Q: What are the two sequences?

A: The target is a contact-dependent growth inhibition system immunity protein from Phyllobacteriaceae, or possibly one domain of it: MSKTLEELEDDYWGEAEYDSYLVQTCHALRHKPIDQFSVEDLRIMIGQNIGLVHLLPPAMDVIRGNPFASGDFYDGDLLQSVLRCELVQSGESELTSDLKAICARFVETLDSQAYENLFGDDAPEKYGLSDISATALRQEEVKKLAGESPFSDCLLFLKTHGN

The starting design is a minibinder of 65 residues: MSIVDKIESLMSENDEYEFPKNQKFPVNGKTYTVEEVIEILKKEGYEASEVDKKSGIYTARRKKR

A model of the two together, with the target as the first chain:
């Protein structure tokens, strides 16, 4: 039987006094069994640095299977919350190797999608494009596809932890 | 565009914006934290504060005149 965050942390918050969606949701999620957390629930709580020790394992399972897993905001919004959370940002996380692989898949997937959008099954030479011109078009297409996603966060993570 | 202009865009028609704790604001080559934005907004005349200590959530609101 899955426990709640307040049970796991032995830290009972009581009722929220501020009447907003985000505040009320954070307090409510303290009472929800963690095995019932949706992707959006994980995104919210990890984004607030709440329950990280207990919520990062299931969040990692989700993004390992699909780096683009999303709650309510955009493709990859859970991955963005994970990359920005206190435990990961401290640089001492045992999750670094898994996150490097996840970030690499995220970046490579967008780059492959950009290629397909621009050229389909064809090579850029069919359209009279030099290597430089094709690369520039591909980079612009990646920027369009990335939108609000954690593309920049992934690139930074790979750079920071590169070997 | 200034950090204040960015926050005004996020407030839009609601006159208020809730700041998720890990939100970053890259503007003109500088990345602001929520705490930095809150301090700037206070100086610019906004009602800006931490509204829930447990969750660490801040809000900013336009002052009414």
């Amino acid at each position: 039987m899955s426990k709640t965050l307040e049970e796991l942390e032995d830290d009972y918050w009581g009722e929220a006094e501020y009447d907003s969606y985000l505040v009320q949701t954070c307090h409510a999620l303290r009472h929800k069994p963690i095995d019932q957390f949706s992707v959006e629930d994980l995104r919210i709580m990890i984004g607030q640095n709440i329950g990280l020790v207990h919520l990062l394992p299931p969040a990692m399972d989700v993004i390992r299977g699909n780096p683009f897993a999303s709650g309510d905001f955009y493709d990859g919004d859970l991955l963005q919350s994970v990359l920005r959370c206190e435990l990961v940002q401290s640089g001492e996380s045992e999750l670094t190797s898994d996150l490097k692989a996840i970030c690499a898949r995220f970046v490579e997937t967008l780059d492959s999608q950009a290629y397909e959008n621009l050229f389909g099954d064809d090579a850029p030479e069919k359209y009279g494009l030099s290597d430089i011109s094709a690369t520039a078009l591909r980079q612009e297409e990646v920027k369009k596809l990335a939108g609000e996603s954690p593309f920049s966060d992934c690139l930074l993570f790979l750079k920071t932890h590169g070997n | 565009m200034s950090i204040v202009d960015k926050i005004e865009s996020l407030m839009s028609e609601n006159d208020e914006y809730e700041f998720p704790k890990n939100q970053k604001f890259p503007v003109n080559g500088k990345t602001y934290t929520v705490e930095e934005v809150i301090e700037i907004l206070k100086k610019e005349g906004y009602e800006a504060s931490e509204v829930d200590k447990k969750s660490g959530i801040y809000t900013a609101r336009r002052k009414k005149r």

Q: Where does the binder sit?

A: The site includes the target's loop residues W13, E17, Y18, S20 and N49, and its helix residues L22, V23, C26, H27, G47, Q48 and R84. The binder meets it with strands and the loops around positions 21 and 54. All structures here are computed, and each effect on binding is a judgment drawn from a model's assessment of the interface, with nothing measured.

Q: Each mutant is built on the best design so far, the reference. What does D52->N do to the starting binder?

A: Predicted binding is greatly reduced. D52, on the fourth strand, packs against target V23 and H27 and hydrogen bonds to that histidine. Asparagine has nearly the same shape but no charge, and the mutant cannot be placed reliably on the target. The histidine may favor a carboxylate partner.

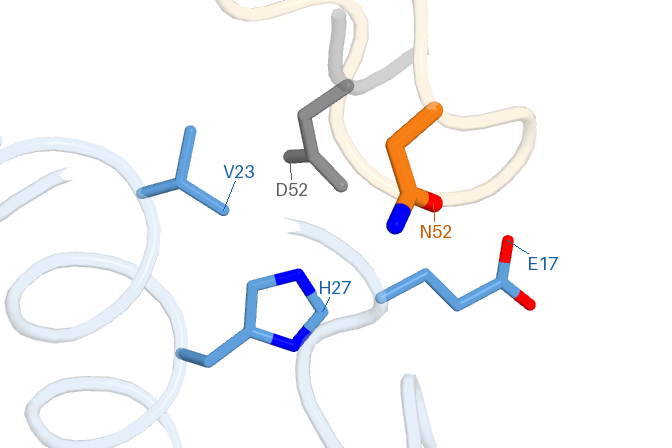
D52->N is shown near target E17, V23 and H27, with the old side chain gray, the new one orange and target residues blue. These views use one predicted model apiece and draw its polar contacts as dashes; some don't hold up in repeat predictions, and the text doesn't count them.

Q: What about T59->V, on the fifth strand?

A: It improves predicted binding and becomes the reference. Both residues rest against target Y18, but valine has a methyl in place of the hydroxyl, which probably suits the aromatic ring better. Elsewhere, binder K54 leaves target H27, while binder D52 now packs against target E17 and hydrogen bonds to its backbone, despite their like charges.

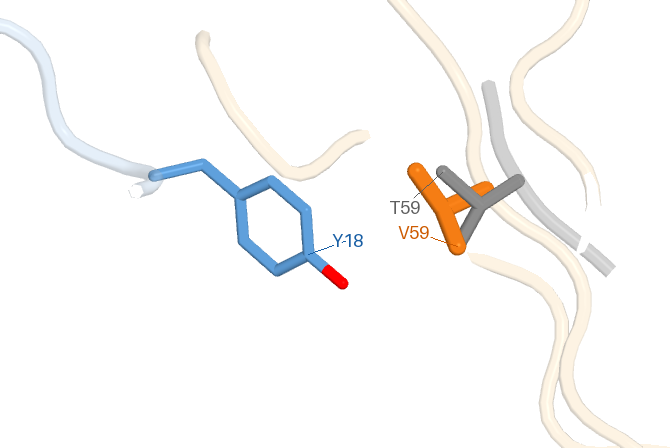
T59->V is shown beside target Y18.

Q: And D52->N with V59 in place?

A: Predicted binding is again sharply reduced. The aspartate now links the target's E17 backbone and H27, and with asparagine no dependable complex emerges. Any relief from repulsion with target E17 seems to be outweighed by losing a charged hydrogen bond acceptor.

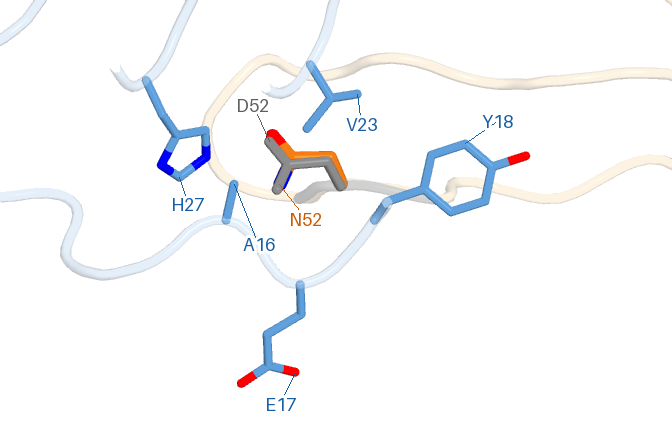
D52->N is shown with target E17, Y18, V23 and H27.

Q: What happens with E18->K, K53->Q and V59->T together?

A: The mutant's predicted binding is greatly reduced. In the reference, binder E18 hydrogen bonds to target S20 and lies against target L22, binder K53 makes a backbone hydrogen bond to target E17, and binder V59 meets target Y18. The mutant's position is uncertain. Restoring T59 alone would only return the starting design, so the other mutations probably contribute, but their shares are unknown.

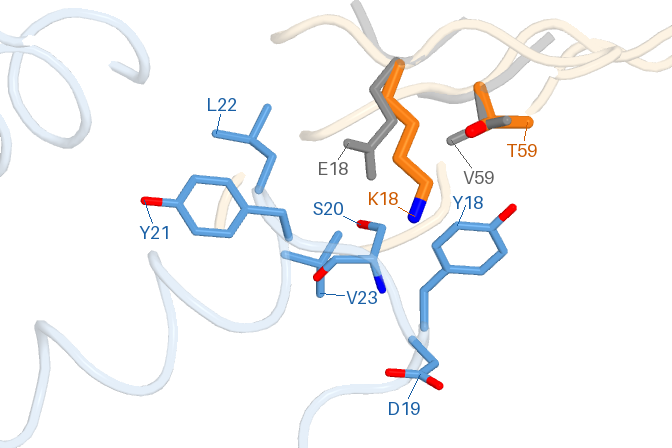
E18->K and V59->T are overlaid on the reference pose near target Y18, S20 and L22.

Q: How does I57->L fare?

A: Predicted binding is reduced. I57, on the fifth strand, touches target L22, V23 and Q48. Leucine keeps the hydrophobic partners but not Q48, and binder K21 also parts from that glutamine. Shape may be the issue: isoleucine branches next to the backbone, which suits a strand, whereas leucine carries its bulk farther out.

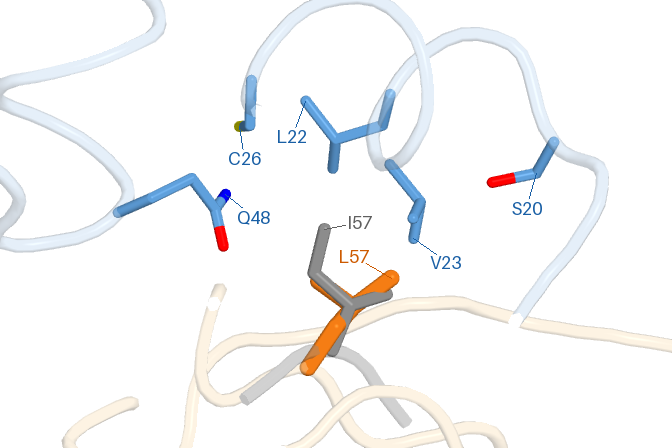
I57->L is shown with target L22, V23 and Q48.

Q: What about E18->F, on the first strand?

A: This greatly reduces predicted binding. Phenylalanine might seem a good neighbor for target L22, but it cannot take over the glutamate's hydrogen bond to target S20, and the model finds no convincing placement. That polar contact may matter more than extra hydrophobic surface.

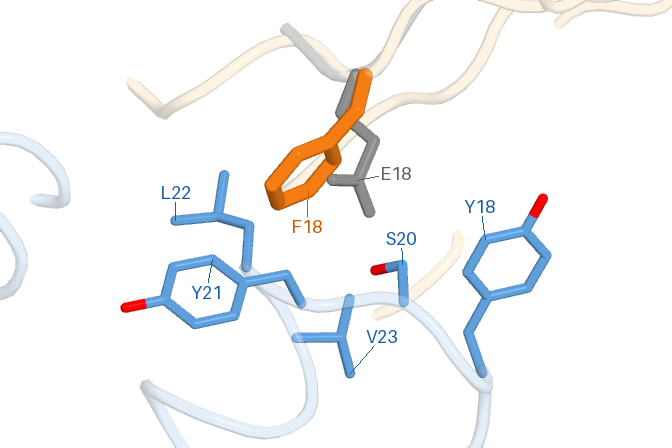
E18->F is overlaid on the reference pose near target S20 and L22.

Q: And K54->N?

A: Predicted binding is much reduced. In the reference, this loop lysine forms a salt bridge with target D11 and lies against target W13. Asparagine is shorter and neutral, so it is probably ill suited to either job, and the mutant has no trustworthy pose.

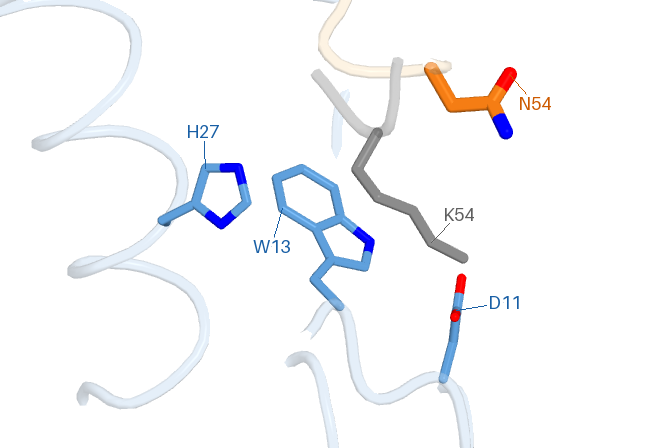
K54->N is overlaid on the reference pose near target D11, W13 and H27.

Q: What comes of E18->H, F19->D and R61->D?

A: Together they reduce predicted binding severely, leaving the complex ill defined. They replace the binder's glutamate at target S20, a phenylalanine that only grazes target Q48, and an arginine that hydrogen bonds to target Y18. They also add acidic groups to a binder facing an acidic stretch of the target. No single mutation can be blamed.

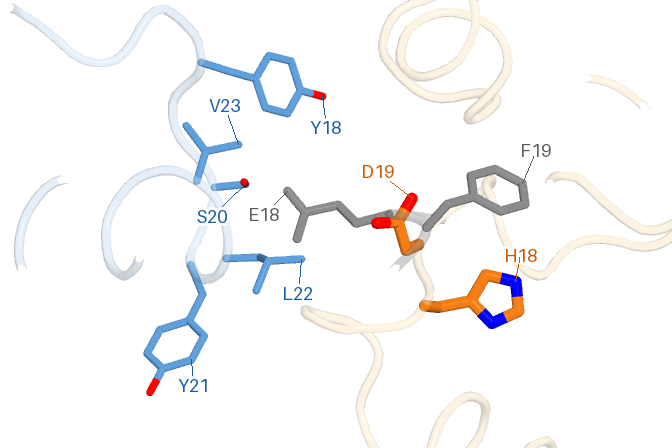
E18->H and F19->D are overlaid on the reference pose near target Y18, S20 and L22.

Q: What does R61->V do by itself?

A: Predicted binding is greatly reduced. Valine cannot reproduce the arginine's hydrogen bond from the fifth strand to target Y18, and no reliable pose is found. The arginine's reach, its charge or both may matter.

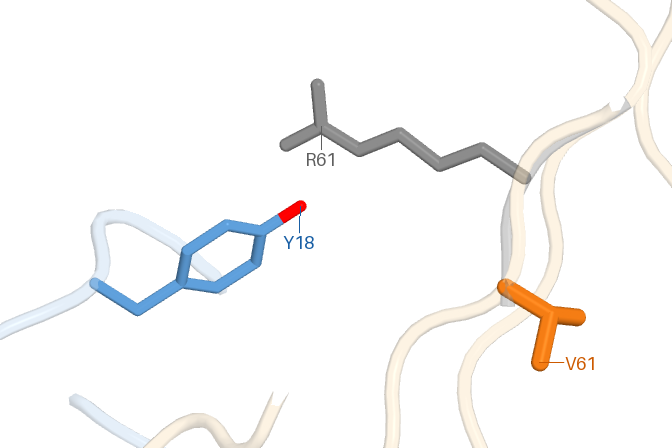
R61->V is overlaid on the reference pose beside target Y18.

Q: What about N22->T, in the loop after the first strand?

A: Predicted binding is essentially unchanged, and the reference keeps N22. The asparagine hydrogen bonds to the target's G47 backbone and N49, and packs against its R84. Threonine retains only the link to N49, and binder K21 loses its hold on target Q48. The contacts do not explain why so much can go at so little cost.

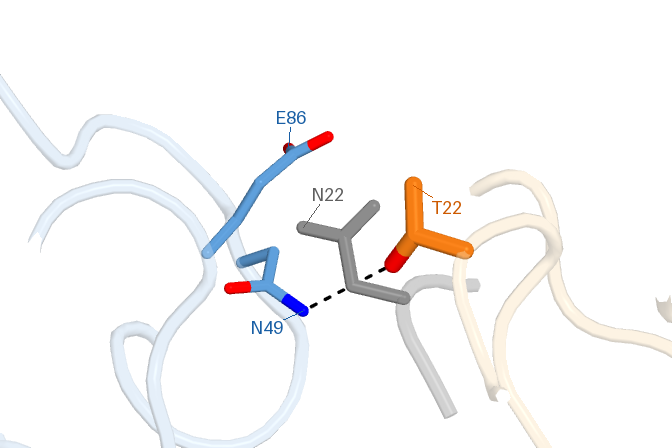
N22->T is shown near target N49 and E86, with the old binder overlaid on the new pose.

Q: And V51->I, on the fourth strand?

A: It reduces predicted binding. V51 packs against target Y18, and with isoleucine the placement becomes doubtful. The chemistry is much the same, so perhaps the extra carbon has no room beside the ring.

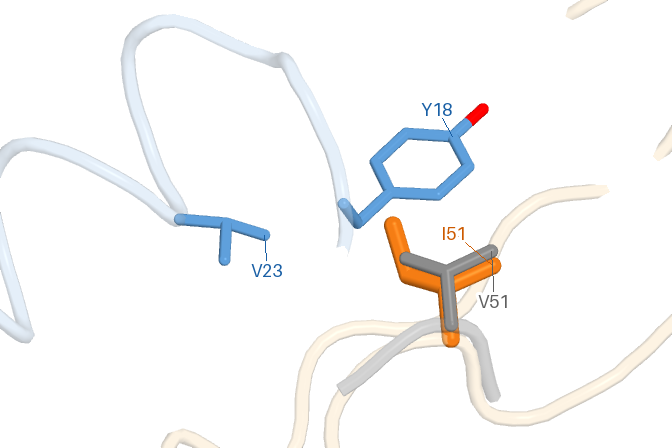
V51->I is shown with target Y18 and V23.

Q: How about F19->E, K54->L and I57->Q?

A: Predicted binding is greatly reduced, with no credible pose. Leucine cannot keep the lysine's salt bridge to target D11, glutamine puts a polar group where isoleucine met target L22 and V23, and glutamate replaces a ring that only brushed target Q48. Any of these could contribute.

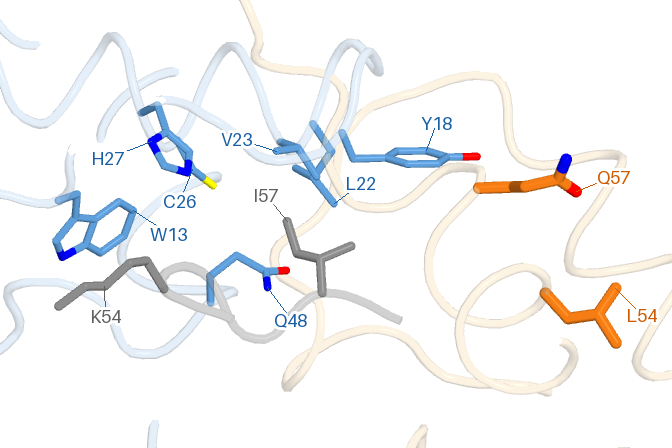
I57->Q and K54->L are overlaid on the reference pose near target W13, L22, V23 and Q48.

Q: What does K21->I do?

A: Predicted binding is improved, and this mutant becomes the reference. Both residues pack against target Q48 and hydrogen bond to it through their backbone, so the contacts do not account for the gain. Possibly a less flexible, nonpolar side chain steadies the loop.

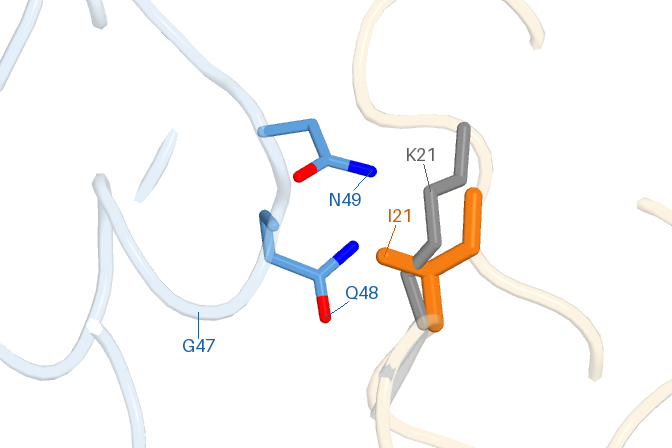
K21->I is shown with target G47, Q48 and N49.

Q: And Q23->L, in the same loop?

A: Here predicted binding is reduced. Either residue only skims target R84, and the differences appear farther away. Binder D52 stops packing on target E17, binder K53 loses its backbone bond to that residue, and binder R61 no longer packs on target Y18, while binder K54 gains target H27. The binder may shift a little, though the local contacts do not show why.

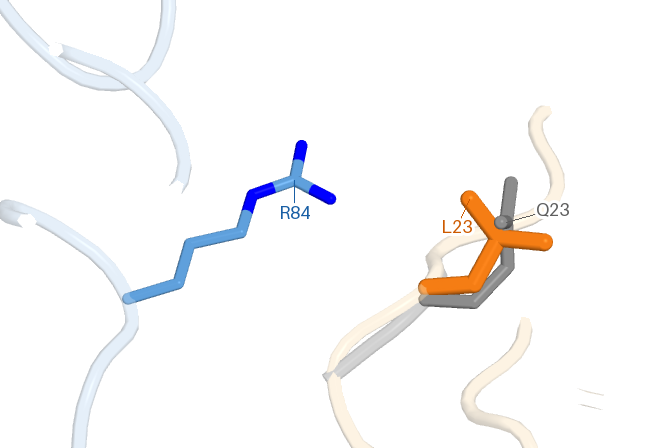
Q23->L is shown beside target R84.

Q: What about I21->F?

A: It reduces predicted binding. Phenylalanine makes no lasting contact with the target, giving up the packing and backbone bond at target Q48. Binder P20 picks up that glutamine and binder N22 packs on target N49, but N22 loses a hydrogen bond to the target's G47 backbone, and both N22 and K24 leave target R84. The ring is probably too bulky for the loop to sit as before.

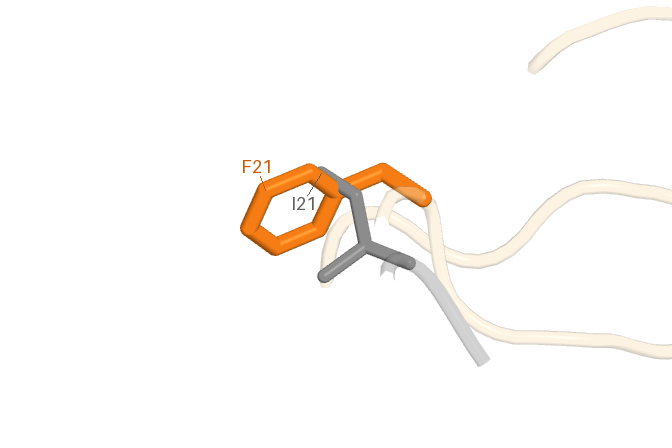
I21->F is shown with the old binder overlaid on the new pose and no target residue near enough to draw.

Q: How does K53->R turn out?

A: Predicted binding is reduced. Arginine keeps this loop position's backbone bond to target E17 and adds a salt bridge with it, while binder R61 stops packing on target Y18. These contacts give no clear reason for the loss, and they show that a new salt bridge need not help.

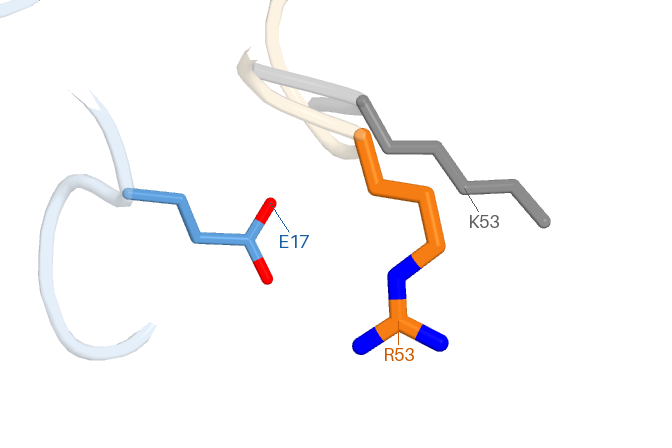
K53->R is shown beside target E17.

Q: And I57->V?

A: The mutation improves predicted binding and is carried into the reference. Valine still packs on target L22 and V23, though it no longer reaches target Q48, and binder R61 stops packing on target Y18. Leucine also lost Q48, so that contact cannot explain their opposite outcomes. A compact side chain branched near the backbone seems to fit best.

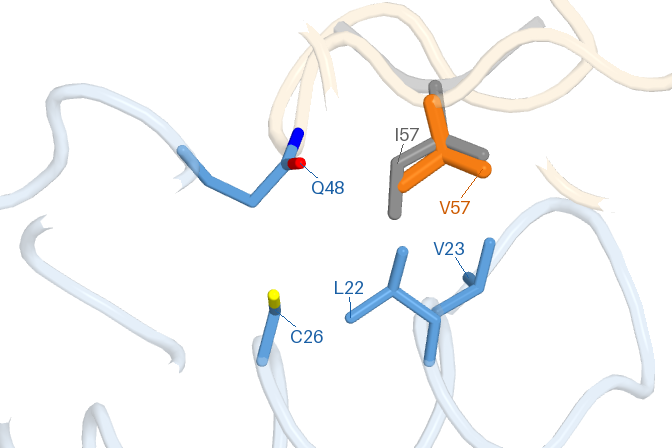
I57->V is shown with target L22, V23, C26 and Q48.

Q: What do P20->G, N22->D and K24->R do together?

A: Predicted binding is improved, making this the reference. Proline packed against target L22, whereas glycine only grazes that leucine and target Q48. Binder D22 gives up the asparagine's bond to target N49, but packs on target G47 and R84, pairs backbone to backbone with G47, hydrogen bonds to target S81 and makes a backbone bond to R84. Binder R24 packs on target R84 as lysine did, despite their like charges. Glycine may let the loop adjust, and an acid should suit the target's arginine, but no mutant separates these effects.

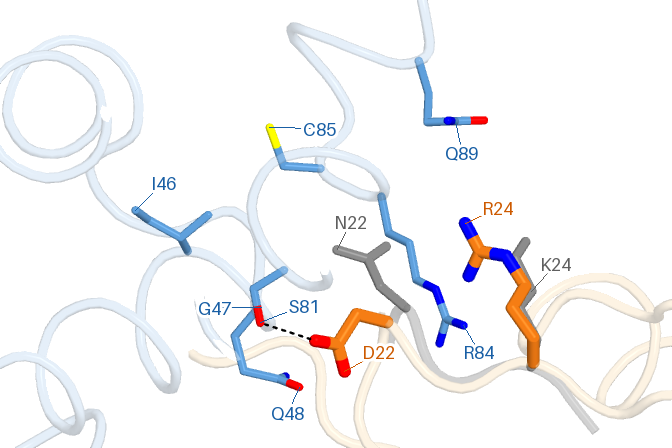
N22->D and K24->R are shown with target G47, Q48, S81 and R84.

Q: Which design is best overall?

A: That last mutant, which carries P20->G, K21->I, N22->D, K24->R, I57->V and T59->V. Its predicted binding is greatly improved over the start, and its interface is modelled with confidence.

Its sequence is: MSIVDKIESLMSENDEYEFGIDQRFPVNGKTYTVEEVIEILKKEGYEASEVDKKSGVYVARRKKR

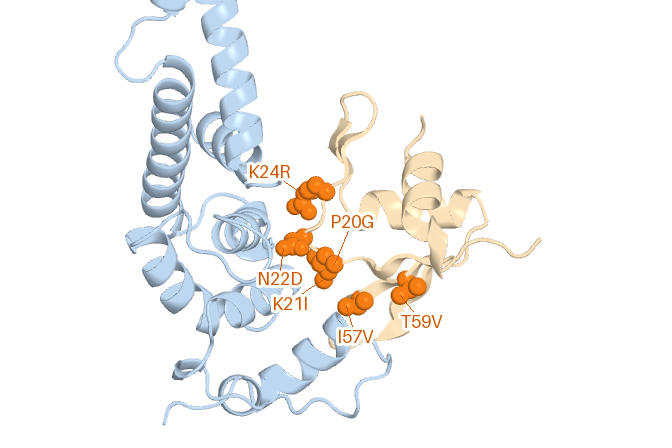
The final complex is shown with the target pale blue, the binder pale orange and the side chains that differ from the start as orange spheres.

Q: So what does this target want from a binder?

A: The predictions favor small, branched hydrophobic residues on the strands: valine at binder positions 51 and 59 against target Y18, and at 57 against target L22 and V23. Around them they favor charged side chains, with binder E18 at target S20, binder D52 at target H27 and the E17 backbone, and binder K54 at target D11 and W13. Binder R61 is also worth keeping, although it has no steady target contact in the final model. The loop after the first strand does best with isoleucine at 21 against target Q48, and with G20, D22 and R24 as a set, reaching toward target G47, S81 and R84.

The predictions argue most strongly against removing the charged side chains at binder positions 18, 52, 54 and 61. They also disfavor isoleucine at 51, leucine at 23 or 57, phenylalanine at 21 and arginine at 53.